Client: A tryptophan stands out in the site on this target, a DNA-binding helix-turn-helix protein from Providencia. What does a binder need there?

Target: MKSNIISGQVGAFLRKSRKEKNMTGKQLAKLIGISQQQISRYEMGITSITLEQLDHFLIVLDKRWIDVINYIEKNTESEKRTENKGSMNKYTSWGDYSTKNIINNC

Starting 64-residue minibinder: MSLTFEERRERLKAKSEGWVEEPYELLEEKKEEYEDEDASEEEKEKAKRKYDILWEILEELADQ

A model of the two together, with the target as the first chain:
Amino acid sequence: MKSNIISGQVGAFLRKSRKEKNMTGKQLAKLIGISQQQISRYEMGITSITLEQLDHFLIVLDKRWIDVINYIEKNTESEKRTENKGSMNKYTSWGDYSTKNIINNC
Amino acid sequence: MSLTFEERRERLKAKSEGWVEEPYELLEEKKEEYEDEDASEEEKEKAKRKYDILWEILEELADQ
């Protein structure tokens, strides 16, 4: 099953990283060389980002590819936990043996 | 390898129609980590998870 979960997670990472640097979307757009509307679309995961475009964002936001991986790993575990809380669950494949309590989130 | 931001931006522009190397280098790095006989089982599992996530990113974003 192909899903846009990756695009959404990448977009959320970019938005979080931008806010950490106290940048507006307009400022980031100027640095990247695209419109503010395009920044918003990438951050929401509506528009698919290419590997080259993502690499450019990472450079501008002073992030590394490993940071993207770590973000997705953490949020994938969180999403799985939330789904288990609310109803019957059926999926999926990322690995179920994370037993670590989420104390570090506090 | 201390490049200024401007130098990094120029190098990225030169690569804009080319290959992004860092994620593939990271793939190799994580593969070596999870195959390392001297690593603990916990470290191997962490490396394997990151390796799998990296592949999903590459397949999703490169398949445009």
């Amino acid at each position: 099953m192909k899903s846009n979960i990756i695009s959404g997670q990448v977009g959320a990472f970019l938005r979080k990283s931008r806010k950490e640097k106290n940048m507006t979307g307009k400022q980031l757009a100027k640095l990247i060389g695209i419109s503010q509307q395009q920044i918003s679309r990438y951050e929401m995961g509506i528009t698919s980002i290419t590997l080259e475009q993502l690499d450019h964002f990472l450079i501008v936001l002073d992030k590394r590819w490993i940071d993207v991986i770590n973000y997705i790993e953490k949020n994938t575990e969180s999403e799985k936990r939330t789904e288990n809380k609310g109803s019957m669950n059926k999926y999926t494949s990322w690995g179920d043996y994370s037993t670590k309590n989420i104390i570090n989130n506090c | 390898m201390s490049l200024t931001f401007e130098e990094r931006r120029e190098r990225l522009k030169a690569k804009s129609e080319g290959w992004v190397e860092e994620p593939y280098e990271l793939l190799e790095e994580k593969k070596e980590e999870y195959e390392d006989e001297d690593a603990s089982e916990e470290e191997k599992e962490k490396a394997k998870r990151k390796y799998d996530i990296l592949w999903e990113i590459l397949e999703e974003l490169a398949d445009q």

Consultant: That is the target's W65, which meets the binder's second helix and the loop before it. The binder's third helix covers a hydrophobic patch including target I6, L51, I69 and I72. All structures and outcomes here come from computation, not experiment.

Client: The starting design is our baseline. Round one edits the binder with F5Y, P23I and K50R. F5 has no lasting contact, P23 rests on target W65, and K50 meets target I69, N70 and E73. Is the variant predicted to bind more strongly?

Consultant: No, more weakly. I23 and R50 keep the old partners, but binder E22 loses its salt bridge to target R64. That may contribute, though no single edit can be blamed.

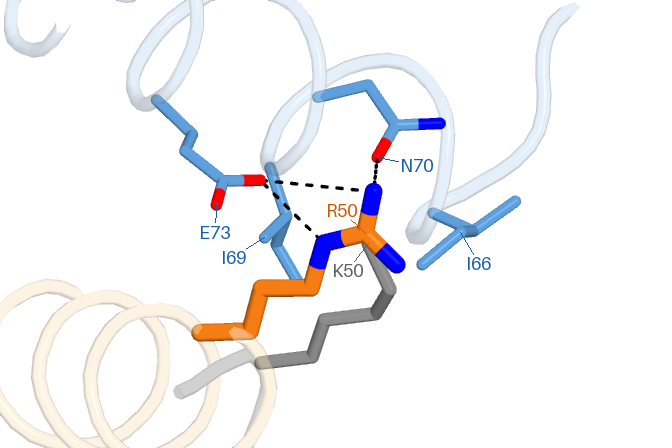
K50R near target I69, N70 and E73, with the old side chain gray, the new one orange and target residues blue. The close-ups each come from a single predicted structure, whose polar contacts are dashed; the text follows the consensus of the predictions, so the two can differ.

Client: Next is E33Q, at a second-helix position away from the target. Should it count as a gain of binding?

Consultant: No, it is predicted to be neutral. Q33 touches nothing on the target either, so the lost charge probably matters little.

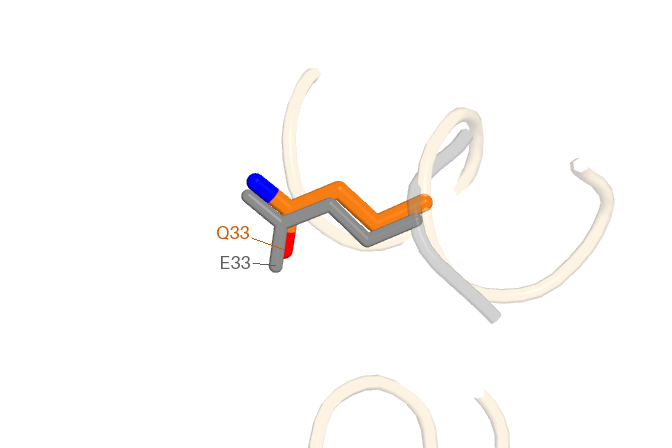
E33Q, with no target residue close enough to draw.

Client: Now Y24I and E60T. Y24 grazes target L51, and E60, in the third helix, lies against target I6. Does this outperform the baseline?

Consultant: Yes, in the predictions, and both edits carry forward. I24 makes no lasting contact, T60 meets target S3 and I6, and binder L58 gains target W65. Threonine may suit the greasy I6 better than a charged glutamate, but the edits aren't separated.

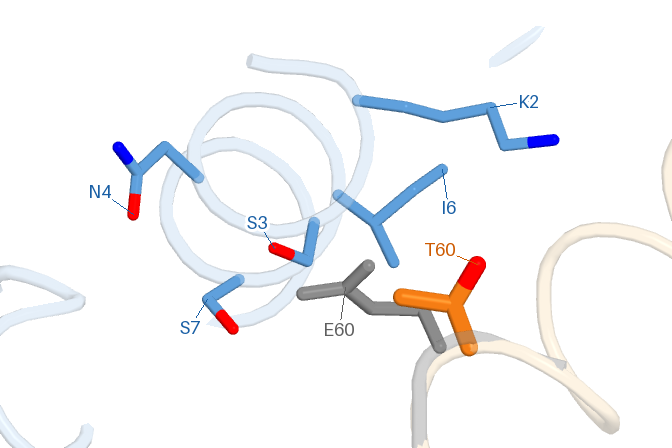
E60T beside target S3 and I6.

Client: L54G removes a third-helix side chain resting on target I69. Does it gain or lose affinity?

Consultant: Neither; predicted affinity is about unchanged. G54 only brushes I69, so the leucine seems dispensable. The baseline stays.

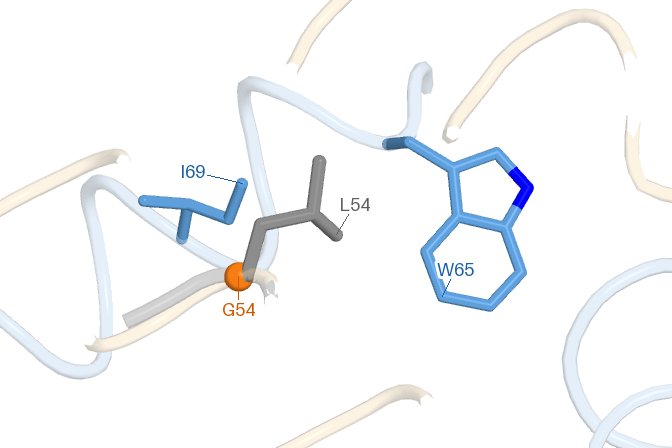
L54G near target W65 and I69.

Client: V20H changes a loop residue touching target L51, D55 and W65. Is it likely to be harmful?

Consultant: No, likely neutral, so it isn't kept. H20 trades those contacts for a hydrogen bond to D55, perhaps an even exchange.

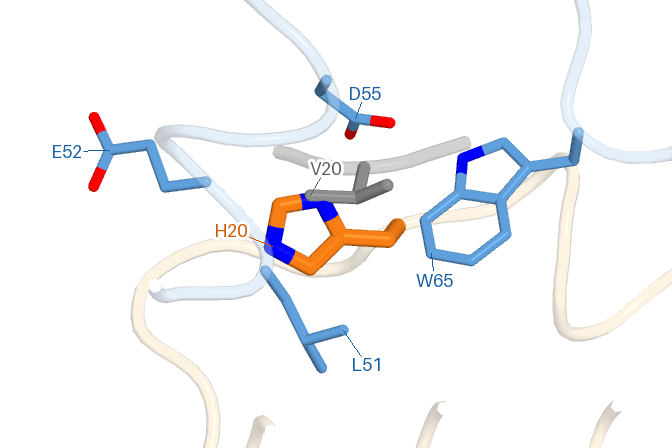
V20H near target L51, D55 and W65.

Client: Suppose V20H and L54G, replacing those same contacts, join E56R. E56 lies against target K2 and I6. Is that a stronger binder?

Consultant: Yes, it is predicted stronger, and all three enter the baseline. H20 now meets target L51 and E52, G54 skims I69, R56 keeps I6, and binder I57 gains target W65. The first two edits were neutral singly, which suggests E56R or the combination; the contacts don't settle it.

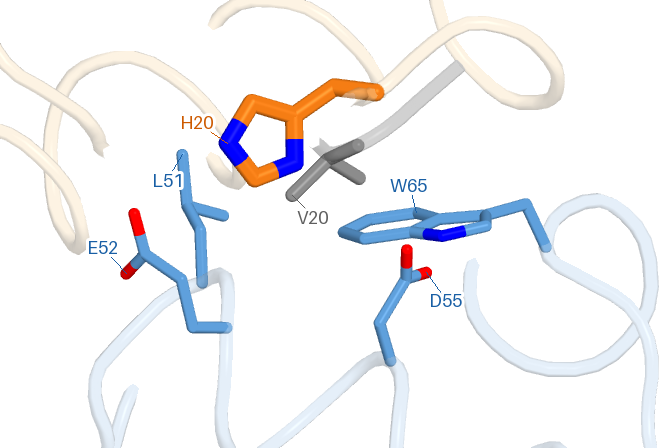
V20H near target L51, E52, D55 and W65.

Client: K46S alters a third-helix lysine with no lasting target contact. Is it a gain-of-binding edit?

Consultant: No, modelled binding is neutral. S46 just brushes target E73, and the position seems peripheral.

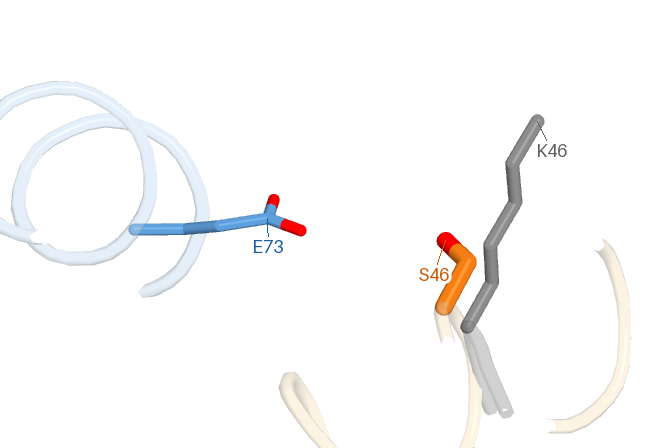
K46S near target E73.

Client: Consider L27Y, I57L and A62F. L27 grazes target I69 and A62 grazes target L51, while I57 nestles among target I6, W65, I69 and I72. Does the variant outperform the baseline?

Consultant: No, it is predicted to underperform badly. Y27 loses contact, F62 leans on L51, and L57 keeps only W65. Isoleucine's branching may fit this patch better, though the other edits could share the blame.

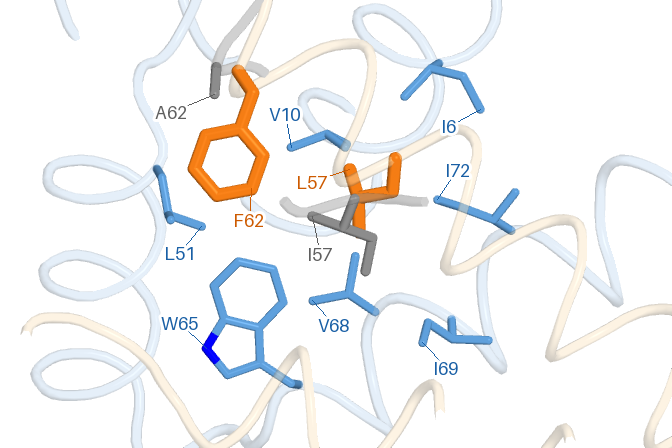
I57L and A62F near target I6, L51, W65, I69 and I72.

Client: What about S16D with L61F? S16, in the loop, skims target L51 and E52. L61, late in the third helix, sits against target I6, I49 and L51. Is affinity gained or lost?

Consultant: Lost, by prediction. D16 makes no lasting contact. F61 adds target S7, V10 and L54, yet binder I57 loses target I6. The ring may displace its neighbours, or the aspartate may be unwelcome near E52.

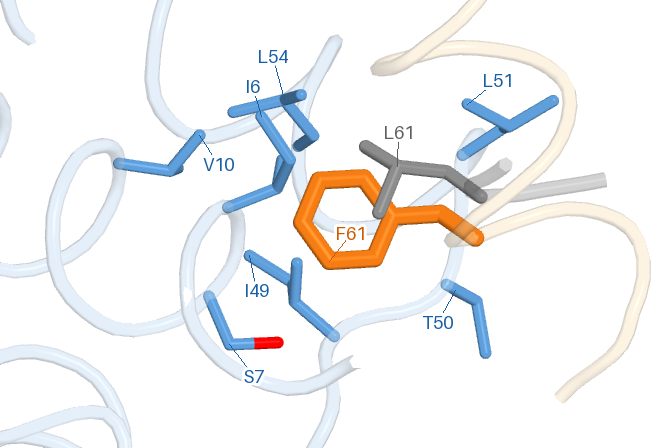
L61F among target I6, S7, V10, I49, L51 and L54.

Client: The next round has E17D, L61Q and A62G. E17 grazes target E52, A62 grazes target L51, and L61 has its hydrophobic pocket. Are they likely to be harmful?

Consultant: Yes, likely very harmful. D17 loses contact and G62 still skims L51. Q61 hydrogen-bonds to target S7 and the I49 backbone but leaves I6 and L51. Polar bonds may be poor payment for that packing, and glycine could loosen the helix.

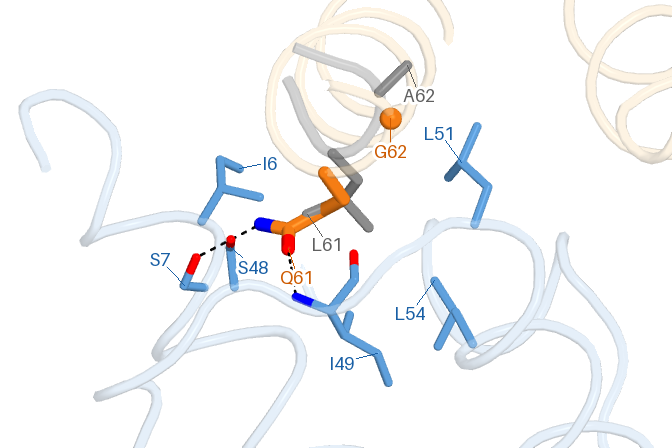
L61Q and A62G near target I6, S7, I49 and L51.

Client: Take R49I and I57Y. R49 forms a salt bridge with target E73, and I57 touches target I6, W65, I69 and I72. Is this a stronger binder?

Consultant: No, it is predicted to be far weaker. Binder I49 touches E73 without a charge to pair. Y57 reaches target V10 and hydrogen-bonds to Q9, but leaves W65 and I69. The tyrosine may be too bulky, though either edit could be responsible.

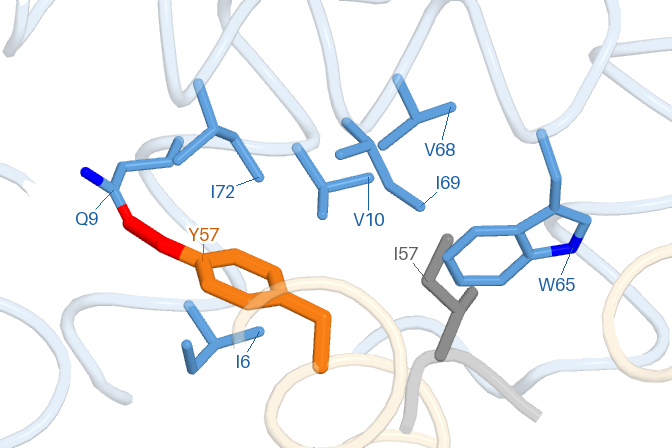
I57Y near target I6, Q9, V10 and I72.

Client: Now E22D with L61F. E22 lies against target R64 and W65, hydrogen-bonding to the latter's backbone, and L61 is in its pocket. Does this gain binding?

Consultant: No, the computed loss is large. D22 holds neither partner, perhaps being too short. F61 again spreads to target S7 and V10, while binder I57 loses target I6 and I69. The drop exceeds that with S16D and L61F, hinting that E22 matters.

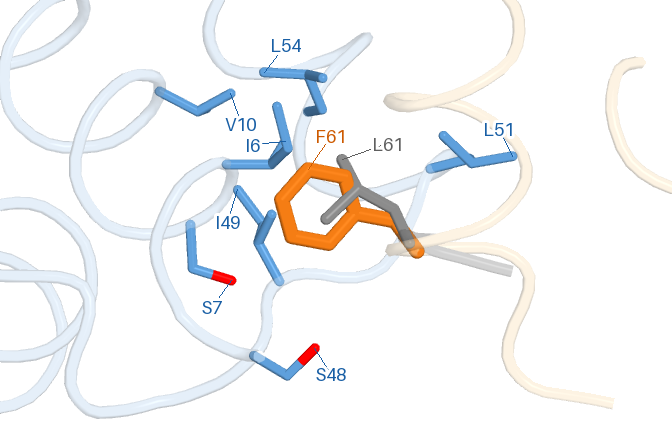
L61F near target I6, S7, V10, I49 and L51.

Client: L12Q comes with L61M. L12, in the first helix, touches target L51, as L61 does. Does the pair outperform the baseline?

Consultant: No, it is predicted to fall far short. Q12 only brushes L51. M61 reaches target V10, T50 and L54 but gives up I6. Either loss of packing could matter.

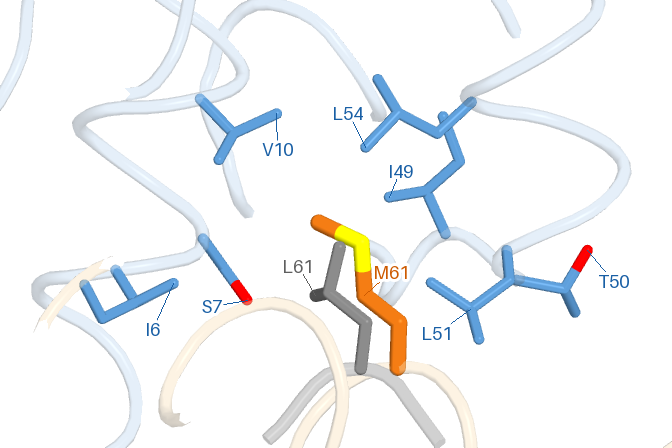
L61M near target V10, I49, T50, L51 and L54.

Client: And L61W alone, in the pocket of target I6, I49 and L51? Does affinity rise or fall?

Consultant: Predicted affinity falls steeply. W61 hydrogen-bonds to the backbone of target I49 but loses I6. Binder E22 also loses its hydrogen bond and K50 its salt bridge, suggesting that the large ring shifts the whole binder.

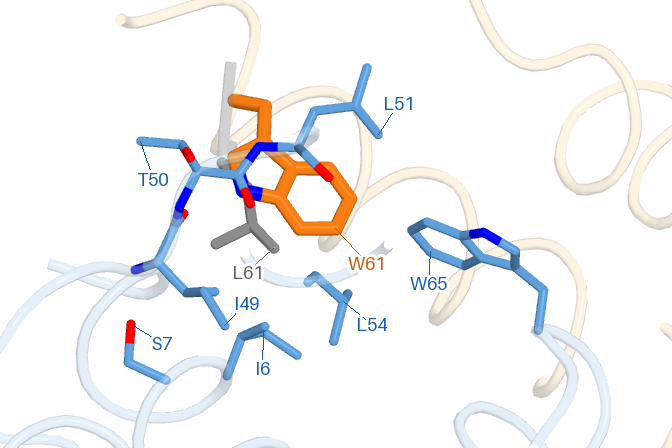
L61W near target I49, L51 and L54.

Client: W19K replaces a loop tryptophan that grazes target D55. Is that likely to be harmful?

Consultant: No, likely beneficial, and it joins the baseline. K19 has no lasting contact, so the contacts don't explain it. Longer-range attraction to the acidic target residues E52 and D55 is one possibility.

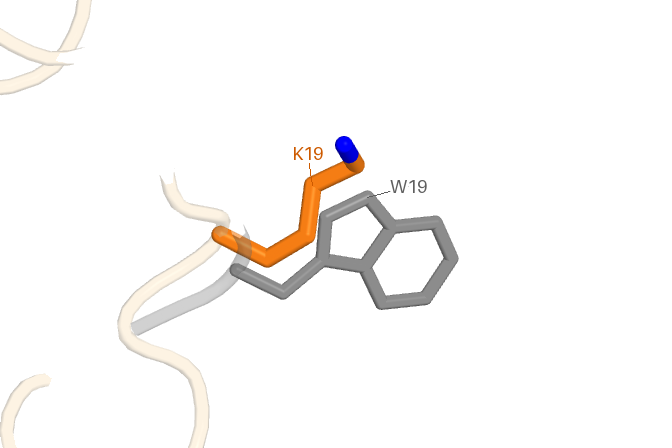
W19K, with no target residue close enough to draw.

Client: Next come K44R and K46S in the third helix. K44 is clear of the target, and K46 skims target E73. Is binding stronger?

Consultant: No, it is predicted to be equivalent. R44 stays clear and S46 skims E73, so both positions look tolerant.

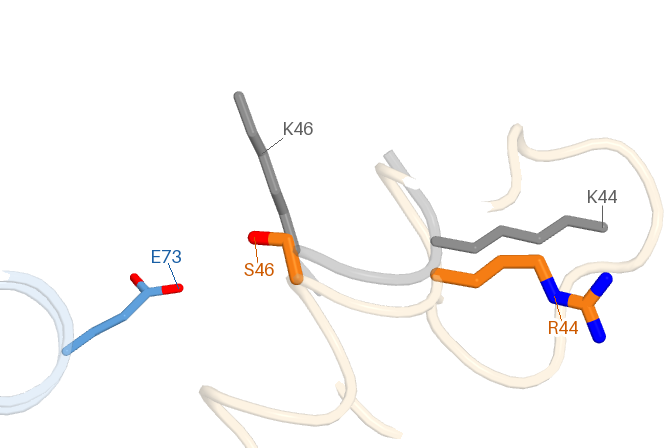
K44R and K46S, with target E73.

Client: How about L27M and R49N? L27 brushes target I69, and R49 now forms salt bridges with target E73 and E77. Is there a gain?

Consultant: No, computed binding is neutral, and the baseline stands. M27 still brushes I69, and N49 hydrogen-bonds to E73. A polar partner there may be enough without the charge.

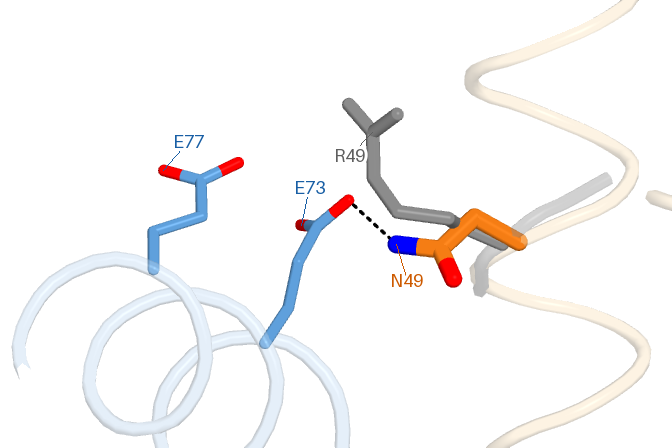
R49N near target E73 and E77.

Client: Then P23Y, K50L and I57L. P23 rests on target W65, K50 pairs with target N70 and E73, and I57 touches target I6, W65 and I72. Do they outperform the baseline?

Consultant: No, they are predicted to do far worse. Y23 adds target I69, but L50 cannot make the hydrogen bond or salt bridge, L57 keeps only I6, and binder E22 leaves W65. Leucine at 57 again loses contacts, though it is never tested alone.

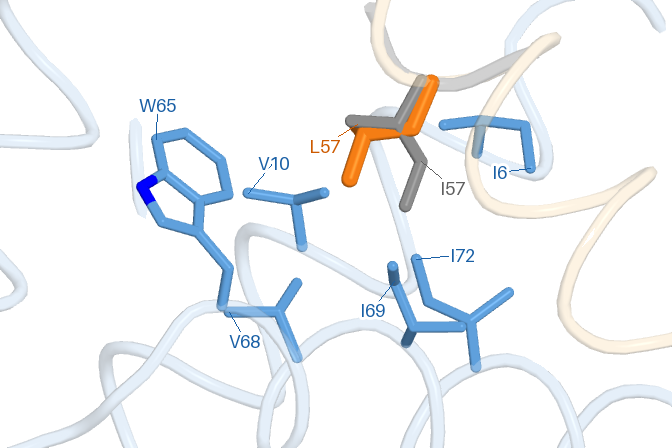
I57L near target I6, W65 and I72.

Client: L61M by itself replaces the leucine against target I6, I49 and L51. Does it gain or lose affinity?

Consultant: It loses a great deal of predicted affinity. M61 adds target V10 and T50 but drops I6. Since even this conservative edit is costly, the pocket appears to select leucine's shape as well as its hydrophobicity.

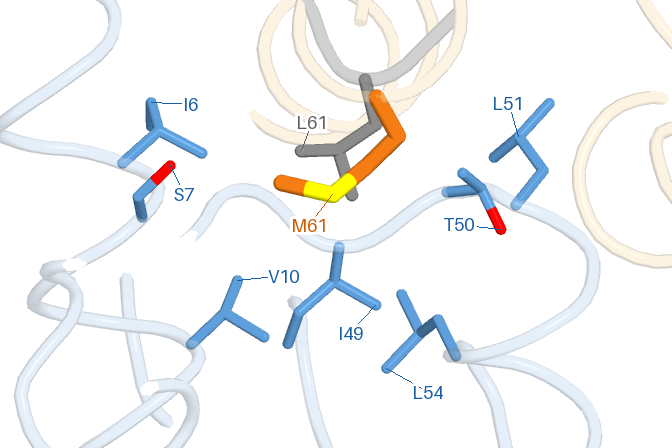
L61M near target V10, I49, T50 and L51.

Client: Which design is best overall, and what does this target want?

Consultant: The best carries W19K, V20H, Y24I, L54G, E56R and E60T. It is predicted to bind far better than the start, with a confidently modelled interface.

Its sequence: MSLTFEERRERLKAKSEGKHEEPIELLEEKKEEYEDEDASEEEKEKAKRKYDIGWRILETLADQ

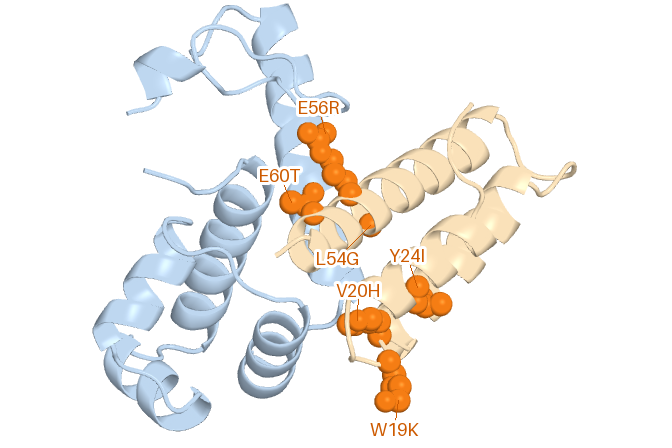
The final complex, with the target pale blue, the binder pale orange and changed side chains as orange spheres.

Consultant: The predictions favor branched aliphatic side chains on the third helix. The clearest is binder L61, against target I6, I49 and L51. They also favor I57, between target I6, W65 and I72, although that evidence comes from combined edits. Binder I53 and L58 complete the patch but are untested.

Around it, the favored designs keep binder E22, P23 and L26 on target W65, and K50 paired with target N70 and E73. Binder position 49 appears to accept arginine or asparagine facing E73. Lysine is favored over tryptophan at 19, while H20, I24, G54, R56 and T60 earn their places only in groups.

The predictions argue against aromatic, polar or methionine replacements at 61 and, less firmly, against changing I57, shortening E22 or making 49 and 50 hydrophobic. Extra contacts are no guarantee of better predicted binding when they come at the expense of the existing fit.